Biochemist: The target is a peptidase M15A C-terminal domain-containing protein from unclassified Caudoviricetes, possibly just one domain of it.

Target sequence: MKHNAWFDDTPGKDVKLRCSCGCGATITDDRLILLITCARLHFRQPVTVTSGYRCEAYNKKAGGASKSQHLMGGAIDFQVKGVTPDEVQKWFIANFPKVTVGRGKTFTHIDLRKDRIVFDY

Starting minibinder, 79 residues: DEELEELFDDLEDLMEVMKRNGHSDEDFDELADAFVNLVYARIQSESDDDEDEEERRRRYRRIRRRVKRILRRFRRRNR

Predicted starting complex, target first:
Amino acid sequence: MKHNAWFDDTPGKDVKLRCSCGCGATITDDRLILLITCARLHFRQPVTVTSGYRCEAYNKKAGGASKSQHLMGGAIDFQVKGVTPDEVQKWFIANFPKVTVGRGKTFTHIDLRKDRIVFDY
Amino acid sequence: DEELEELFDDLEDLMEVMKRNGHSDEDFDELADAFVNLVYARIQSESDDDEDEEERRRRYRRIRRRVKRILRRFRRRNR
């Protein structure tokens, strides 16, 4: 599906929103696309999705938690070119009180779990 | 259609964030276009039944009109 000019998970295009195992499954929450689109507009830099949907088999292989939000298509890990993960994380924390933020050293994790938290990897 | 109402609420919240961050009219337009594209894709994936095509077109028109009303609240006018 082509979400907009920057994020296109149509088969044969950007596969990072889809599970990295090649099963073809992709994210299921449109609000996540809107959030990384906001980040793209705010930072004026390319946003690179590093992980979207993870099927159970791939999540286990990748060392992810058994209750990972990526398993349900409800999470995105991403980077912003030329902007530190710390700056991206602080911006999300300050501006989106309902968005869970995972603070990676090299990436930012967002998800929309019911009770928002901020956590470190 | 409670899910769609939640998406419109989310659009307004996102635009408020952009307003607080000093974004331009072009940025609001870009977010609105992204929103419309996501909603159209969602509606299309729910059914591809040709018998419902006219109803889908009416729904698309309502969605675009509502997005334009939201945009008018955030865009600067008379420039």
């Amino acid at each position: 599906m082509k979400h907009n000019a920057w994020f296109d998970d149509t088969p044969g295009k950007d596969v990072k929103l889809r599970c990295s195992c090649g099963c073809g499954a992709t994210i299921t929450d449109d609000r996540l696309i809107l959030l990384i689109t906001c980040a793209r507009l705010h930072f004026r830099q390319p946003v690179t999705v590093t992980s979207g949907y993870r099927c159970e088999a791939y999540n286990k292989k990748a060392g992810g938690a058994s209750k990972s939000q990526h398993l349900m298509g409800g999470a995105i890990d991403f980077q912003v070119k030329g902007v530190t993960p710390d700056e991206v994380q602080k911006w999300f924390i300050a501006n989106f009180p309902k968005v869970t933020v995972g603070r990676g050293k090299t990436f930012t994790h967002i998800d929309l779990r019911k009770d928002r938290i901020v956590f470190d990897y | 259609d409670e899910e769609l109402e939640e998406l419109f609420d989310d659009l307004e919240d996102l635009m408020e964030v952009m307003k607080r961050n000093g974004h331009s009219d072009e940025d609001f337009d870009e977010l609105a276009d992204a929103f419309v594209n996501l909603v159209y894709a969602r509606i299309q994936s729910e059914s591809d039944d040709d018998e419902d095509e006219e109803e889908r077109r009416r729904r698309y028109r309502r969605i675009r009109r509502r997005v334009k009303r939201i945009l008018r609240r955030f865009r600067r006018r008379n420039r």

Where do they meet?

Structural biologist: The structures, and every verdict on binding, are computed rather than measured. Two binder helices cover a mostly helical site, where target L34, C38, L41 and F96 offer a nonpolar surface. Binder D10 and D27 form salt bridges with target R31 and R44, respectively. Each step is compared with the reference, the best design so far.

Biochemist: Could V17Q give the binder a tighter hold on the target?

Structural biologist: No, the predicted hold is far looser. V17, in binder helix 1, rests against target N95 and F96, and with glutamine there is no reliable pose. A longer, polar side chain probably suits that aromatic neighbor poorly. Valine stays.

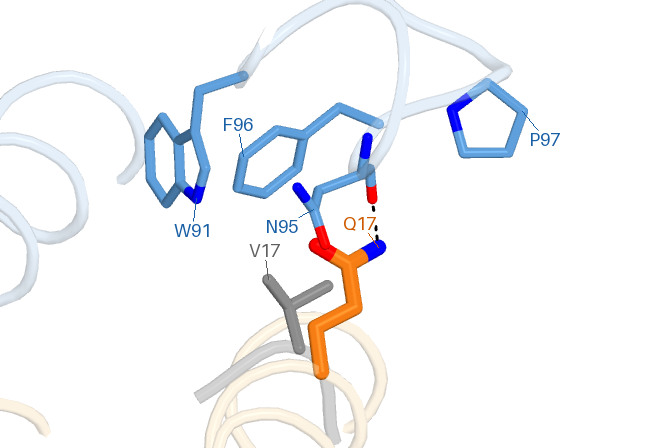
V17Q, with the old side chain in gray, the new one in orange, and target W91, N95, F96 and P97 in blue. These views use one predicted model apiece and draw its polar contacts as dashes; the discussion ignores those that don't recur across predictions.

Biochemist: Does A41V make the association less stable?

Structural biologist: No, modelled stability is about the same. Either side chain, in binder helix 2, touches target M1, so the extra bulk finds no new partner. Binder M18 also loses its contact with target C38. The reference is unchanged.

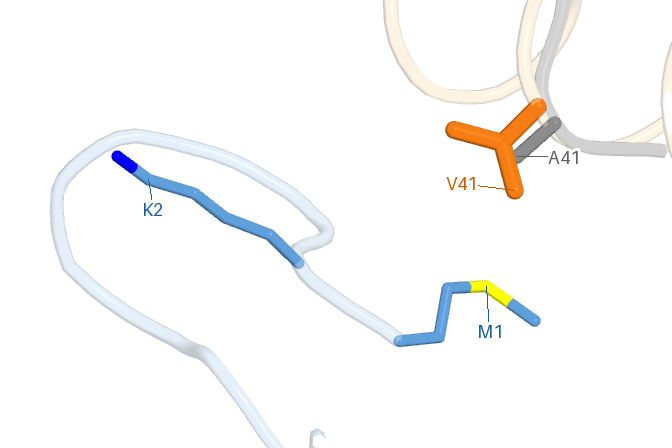
A41V beside target M1 and K2.

Biochemist: After A34F, does the binder attach better?

Structural biologist: Yes, it is predicted to attach better. The alanine in helix 2 only grazes target H3, N4 and T37. Phenylalanine packs against those and target I33 and L34, apparently filling unused space. Binder H23 gains contact with target L41, while binder L38 leaves target I33. This becomes the reference.

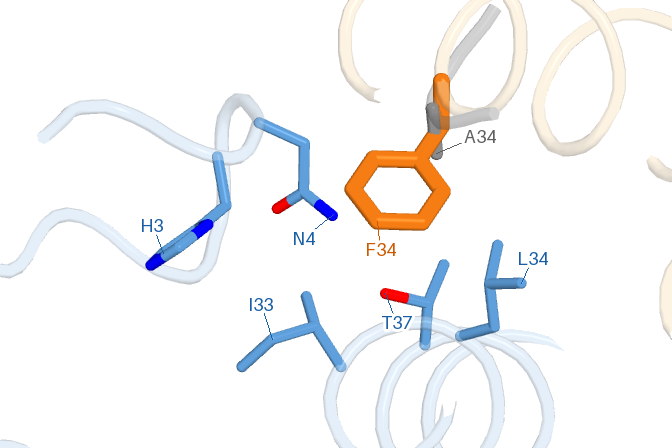
A34F among target H3, N4, I33, L34 and T37.

Biochemist: After L38A, does it bind more or less avidly?

Structural biologist: Far less avidly, the prediction says. Binder L38, a helical turn from F34, lies against target D30 and L34, and the alanine variant cannot be placed with confidence. With the surrounding residues as they stand, leucine's packing seems to matter. The mutation is dropped.

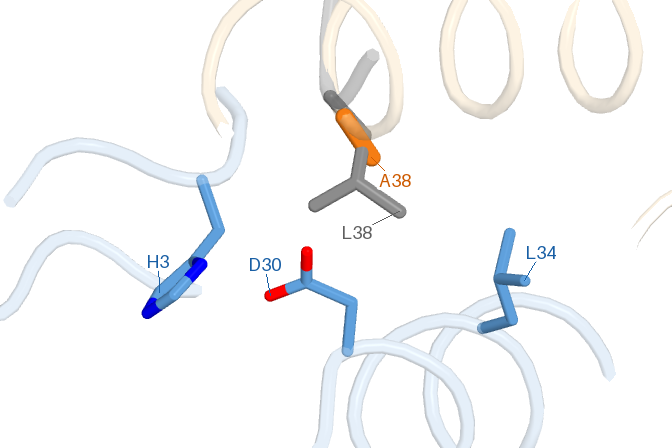
L38A with target H3, D30 and L34.

Biochemist: Gain, loss or no change from R20P with L31E?

Structural biologist: A large predicted loss, with no dependable pose. Binder R20 only brushes target N95, and binder L31 lightly touches target L34, T37 and L41 in the reference. Proline could distort helix 1, and glutamate brings charge near nonpolar surface, but their effects cannot be separated. Neither is kept.

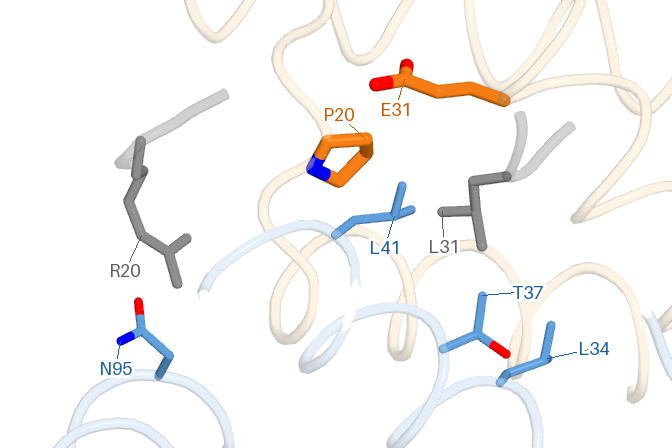
L31E and R20P laid onto the earlier design's pose, with target L34, T37, L41 and N95.

Biochemist: Could V17A tighten the hold?

Structural biologist: No, the computed hold is much looser, and the binder's placement becomes uncertain. Alanine favors helices, but probably lacks the reach to cover target N95 and F96 as valine does. Taken with glutamine, this suggests that a close fit matters here. V17 remains.

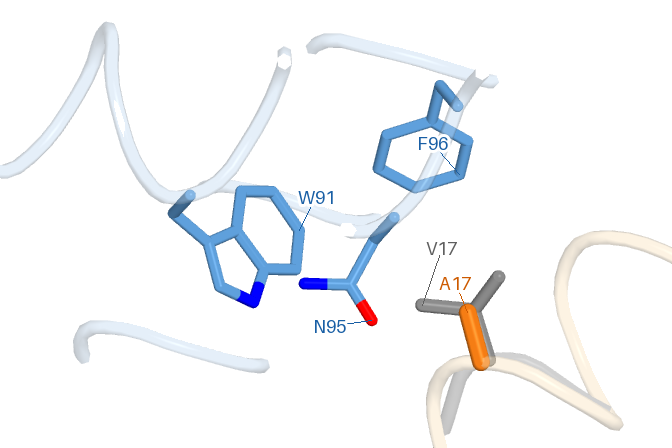
V17A near target W91, N95 and F96.

Biochemist: Does L14G with D27F destabilize the association?

Structural biologist: Yes, it is predicted to be far less stable, and no clear binding mode emerges. Binder L14, in helix 1, nestles against target L34, C38 and F96, while binder D27, in helix 2, pairs with target R44. Glycine removes a nonpolar side chain and tends to loosen helices, and phenylalanine cannot form a salt bridge. Either or both could be responsible, and both are discarded.

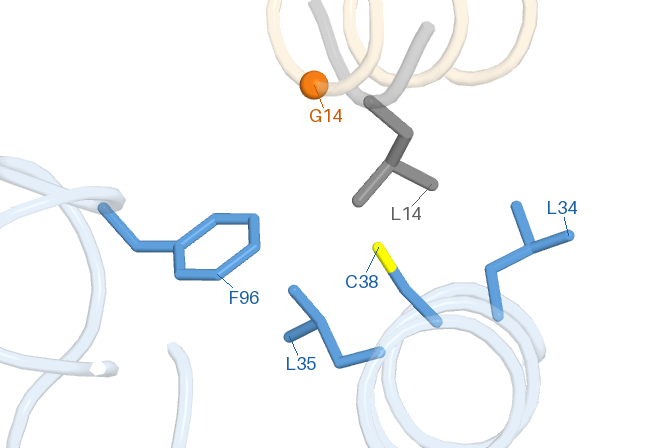
L14G laid onto the earlier design's pose, with target L34, L35, C38 and F96.

Biochemist: After F34W, does the binder attach better than before?

Structural biologist: No, it attaches far less well in the model. Binder F34 fits among target H3, N4, I33, L34 and T37, whereas tryptophan yields no convincing arrangement. Space that accepts a single ring may be too small for a fused pair. The reference keeps phenylalanine.

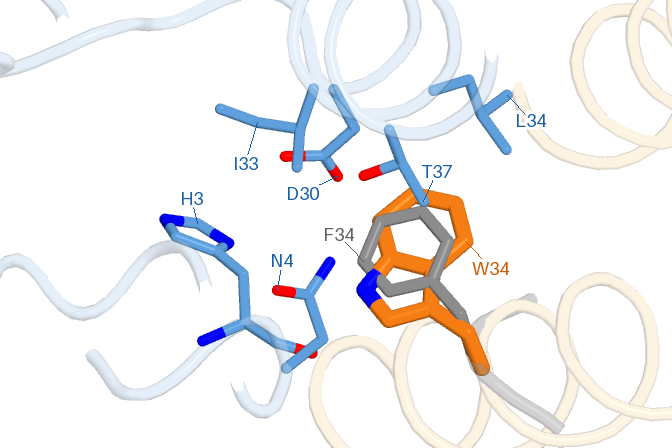
F34W among target H3, N4, D30, I33, L34 and T37.

Biochemist: After D27A, does it bind more or less avidly?

Structural biologist: Much less avidly, by prediction. Alanine removes the carboxylate that pairs with target R44, and the binder's position is no longer well defined. Because this mutation comes alone, it points to the aspartate itself as important, most likely through that salt bridge. D27 is retained.

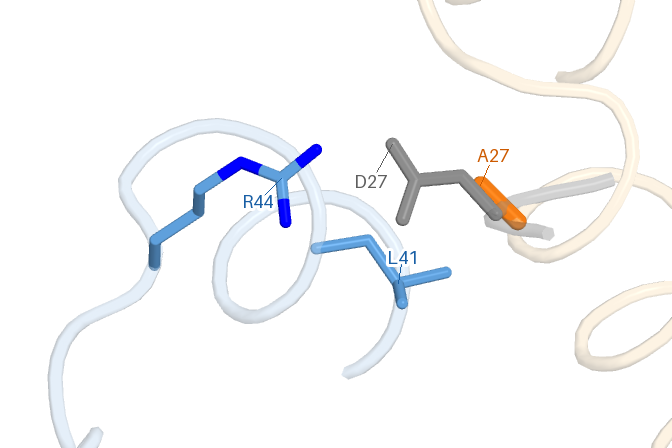
D27A beside target L41 and R44.

Biochemist: Gain, loss or no change from R20Y?

Structural biologist: A large computed loss. Binder R20, in helix 1, hardly reaches target N95, yet the tyrosine variant has no trustworthy placement. The contacts don't explain this. Arginine stays.

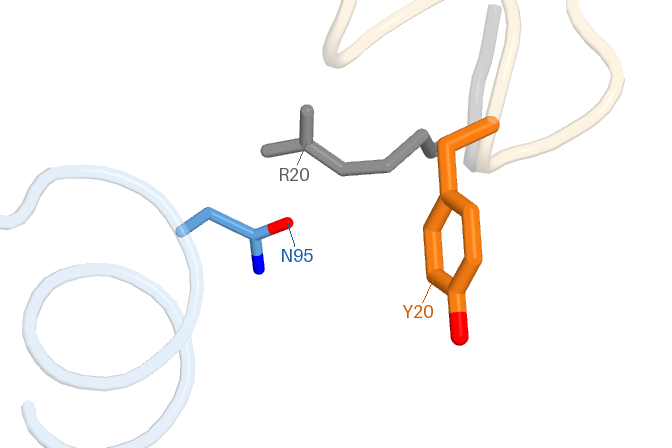
R20Y near target N95.

Biochemist: Could V17P give a tighter hold?

Structural biologist: No, a far looser hold is expected. Valine's fit against target N95 and F96 gives way to an uncertain pose. Proline has a different shape and lacks the backbone amide hydrogen a helix uses, so it may disturb both the contact and the helix beneath it. The reference still has V17.

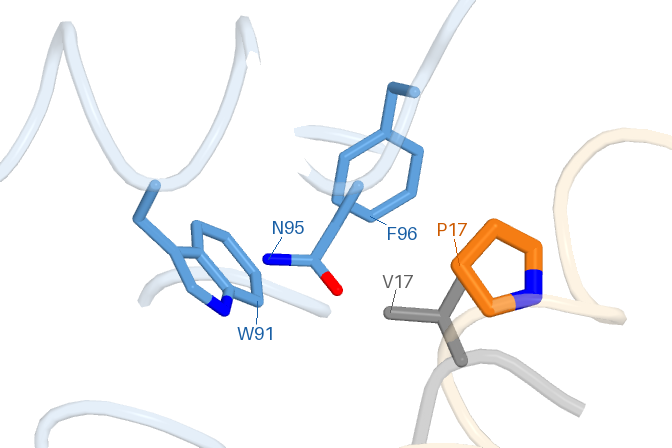
V17P with target W91, N95 and F96.

Biochemist: Does N21Q make the association less stable?

Structural biologist: Yes, predicted stability falls sharply. Binder N21, in helix 1, leans on target H42 and hydrogen-bonds to target W91 and N95. Glutamine carries the same amide one methylene farther out, but gives no reliable complex. The extra length may fit poorly among those neighbors. Asparagine is kept.

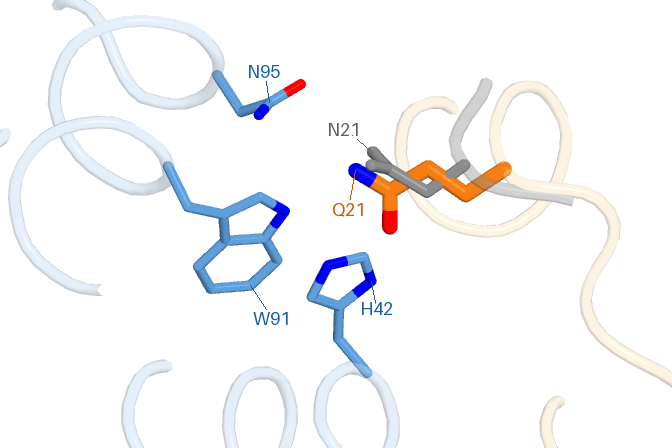
N21Q among target H42, W91 and N95.

Biochemist: After R20L with L38Q, does the binder attach better?

Structural biologist: No, it is predicted to attach far less well, and where it would sit is unclear. The step replaces the arginine that skims target N95 and puts a polar amide where binder L38 meets target D30 and L34. Both positions have already been sensitive to single mutations, so neither can be singled out. The pair is dropped.

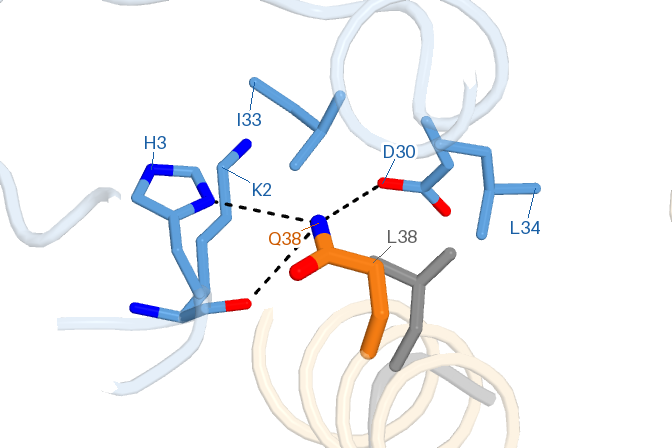
L38Q with target K2, H3, D30, I33 and L34.

Biochemist: After D10M, does it bind more or less avidly?

Structural biologist: Far more avidly, according to the prediction. Binder D10, in helix 1, lies against target R31 and forms a salt bridge with it. Methionine gives up the charge pairing but still touches R31, and also reaches target L34, L35 and L112. Covering those leucines with a flexible, nonpolar side chain seems to be worth more than the bridge.

Elsewhere, binder E6 meets target R31 and binder L31 meets target L41. Binder N21 loses its hydrogen bond to target W91, binder H23 leaves target L41, and binder F34 leaves target H3. This is the new reference, carrying D10M and A34F.

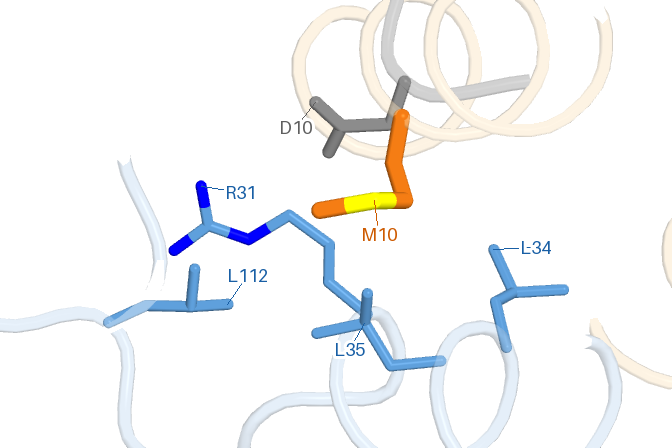
D10M with target R31, L34, L35 and L112.

Biochemist: Gain, loss or no change from F34V with L38A?

Structural biologist: A predicted gain. In the reference, binder F34 touches target N4, W6 and T37, whereas valine sits against target N4 and L34. Binder L38 contacts target H3, D30 and L34, and alanine keeps only D30. Meanwhile binder E6 forms a salt bridge with target R31, binder L7 reaches target L34, and binder H23 returns to target L41. Binder N21 parts from target H42, binder L31 leaves target L41, and binder R42 loses a salt bridge with target D30.

L38A alone was a large predicted loss, so its effect appears to depend on the surrounding sequence. Perhaps shrinking both neighbors lets the helices settle differently, but M10 is also present now, and neither mutation can take sole credit. Both enter the reference.

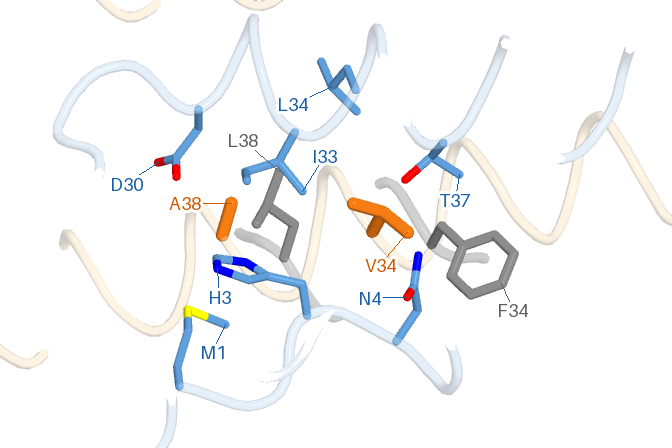
F34V and L38A with target M1, H3, N4, D30, I33, L34 and T37.

Biochemist: Could E6D with L31V tighten the hold?

Structural biologist: No, the modelled hold stays similar. Aspartate at binder position 6 still touches target R31 but loses glutamate's salt bridge. Binder L31 rests against target L34 and T37, whereas valine only grazes them and target L41. Binder E30 gains a hydrogen bond to target N4, which might offset those losses. Neither mutation is carried forward.

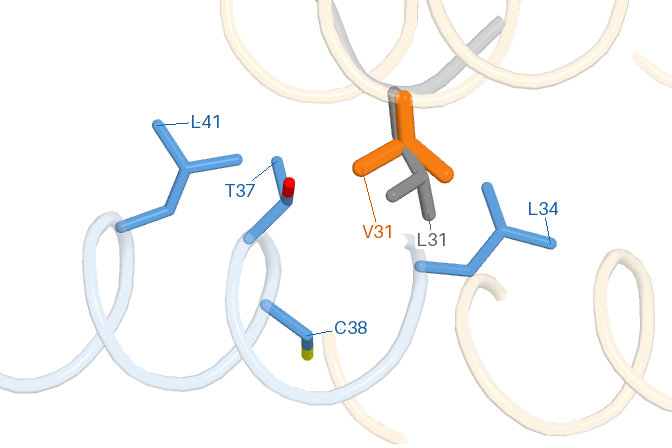
L31V near target L34, T37, C38 and L41.

Biochemist: Which design is best overall?

Structural biologist: The one that differs from the start by D10M, A34V and L38A. It is predicted to bind far better than the starting design, and its interface is modelled with confidence.

Final sequence: DEELEELFDMLEDLMEVMKRNGHSDEDFDELADVFVNAVYARIQSESDDDEDEEERRRRYRRIRRRVKRILRRFRRRNR

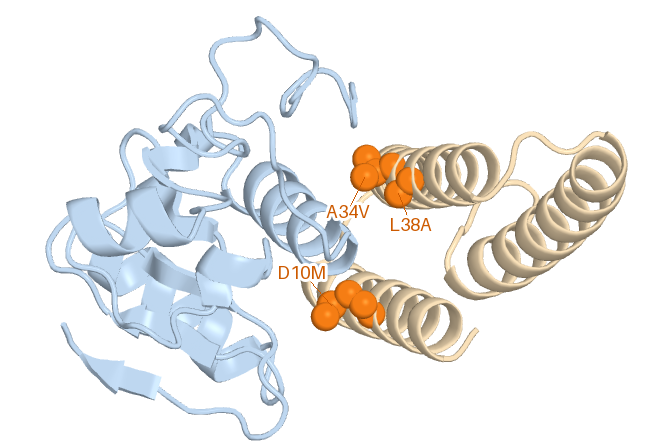
The final complex, with the target in pale blue, the binder in pale orange, and the side chains that differ from the start as orange spheres.

Biochemist: So what does this target want from a binder?

Structural biologist: The predictions favor a nonpolar core flanked by acidic residues. On binder helix 1, they favor a long nonpolar M10 reaching target L34, L35 and L112, and a compact, branched V17 against target N95 and F96. Binder L7, L14 and M18 extend that face over target L34, C38 and F96. On helix 2, they favor an acidic D27 opposite target R44, and the small V34 and A38 together, with binder F35 against target L34. Binder E6 pairs with target R31, though that bridge looks more dispensable.

They disfavor glutamine, alanine or proline at binder position 17, tryptophan at 34, and removing the acid at 27. They also favor leaving binder R20 and N21 alone, despite their sparse final contacts. Shrinking L38 is disfavored on its own beside F34, and favored only in the design that also has M10 and V34.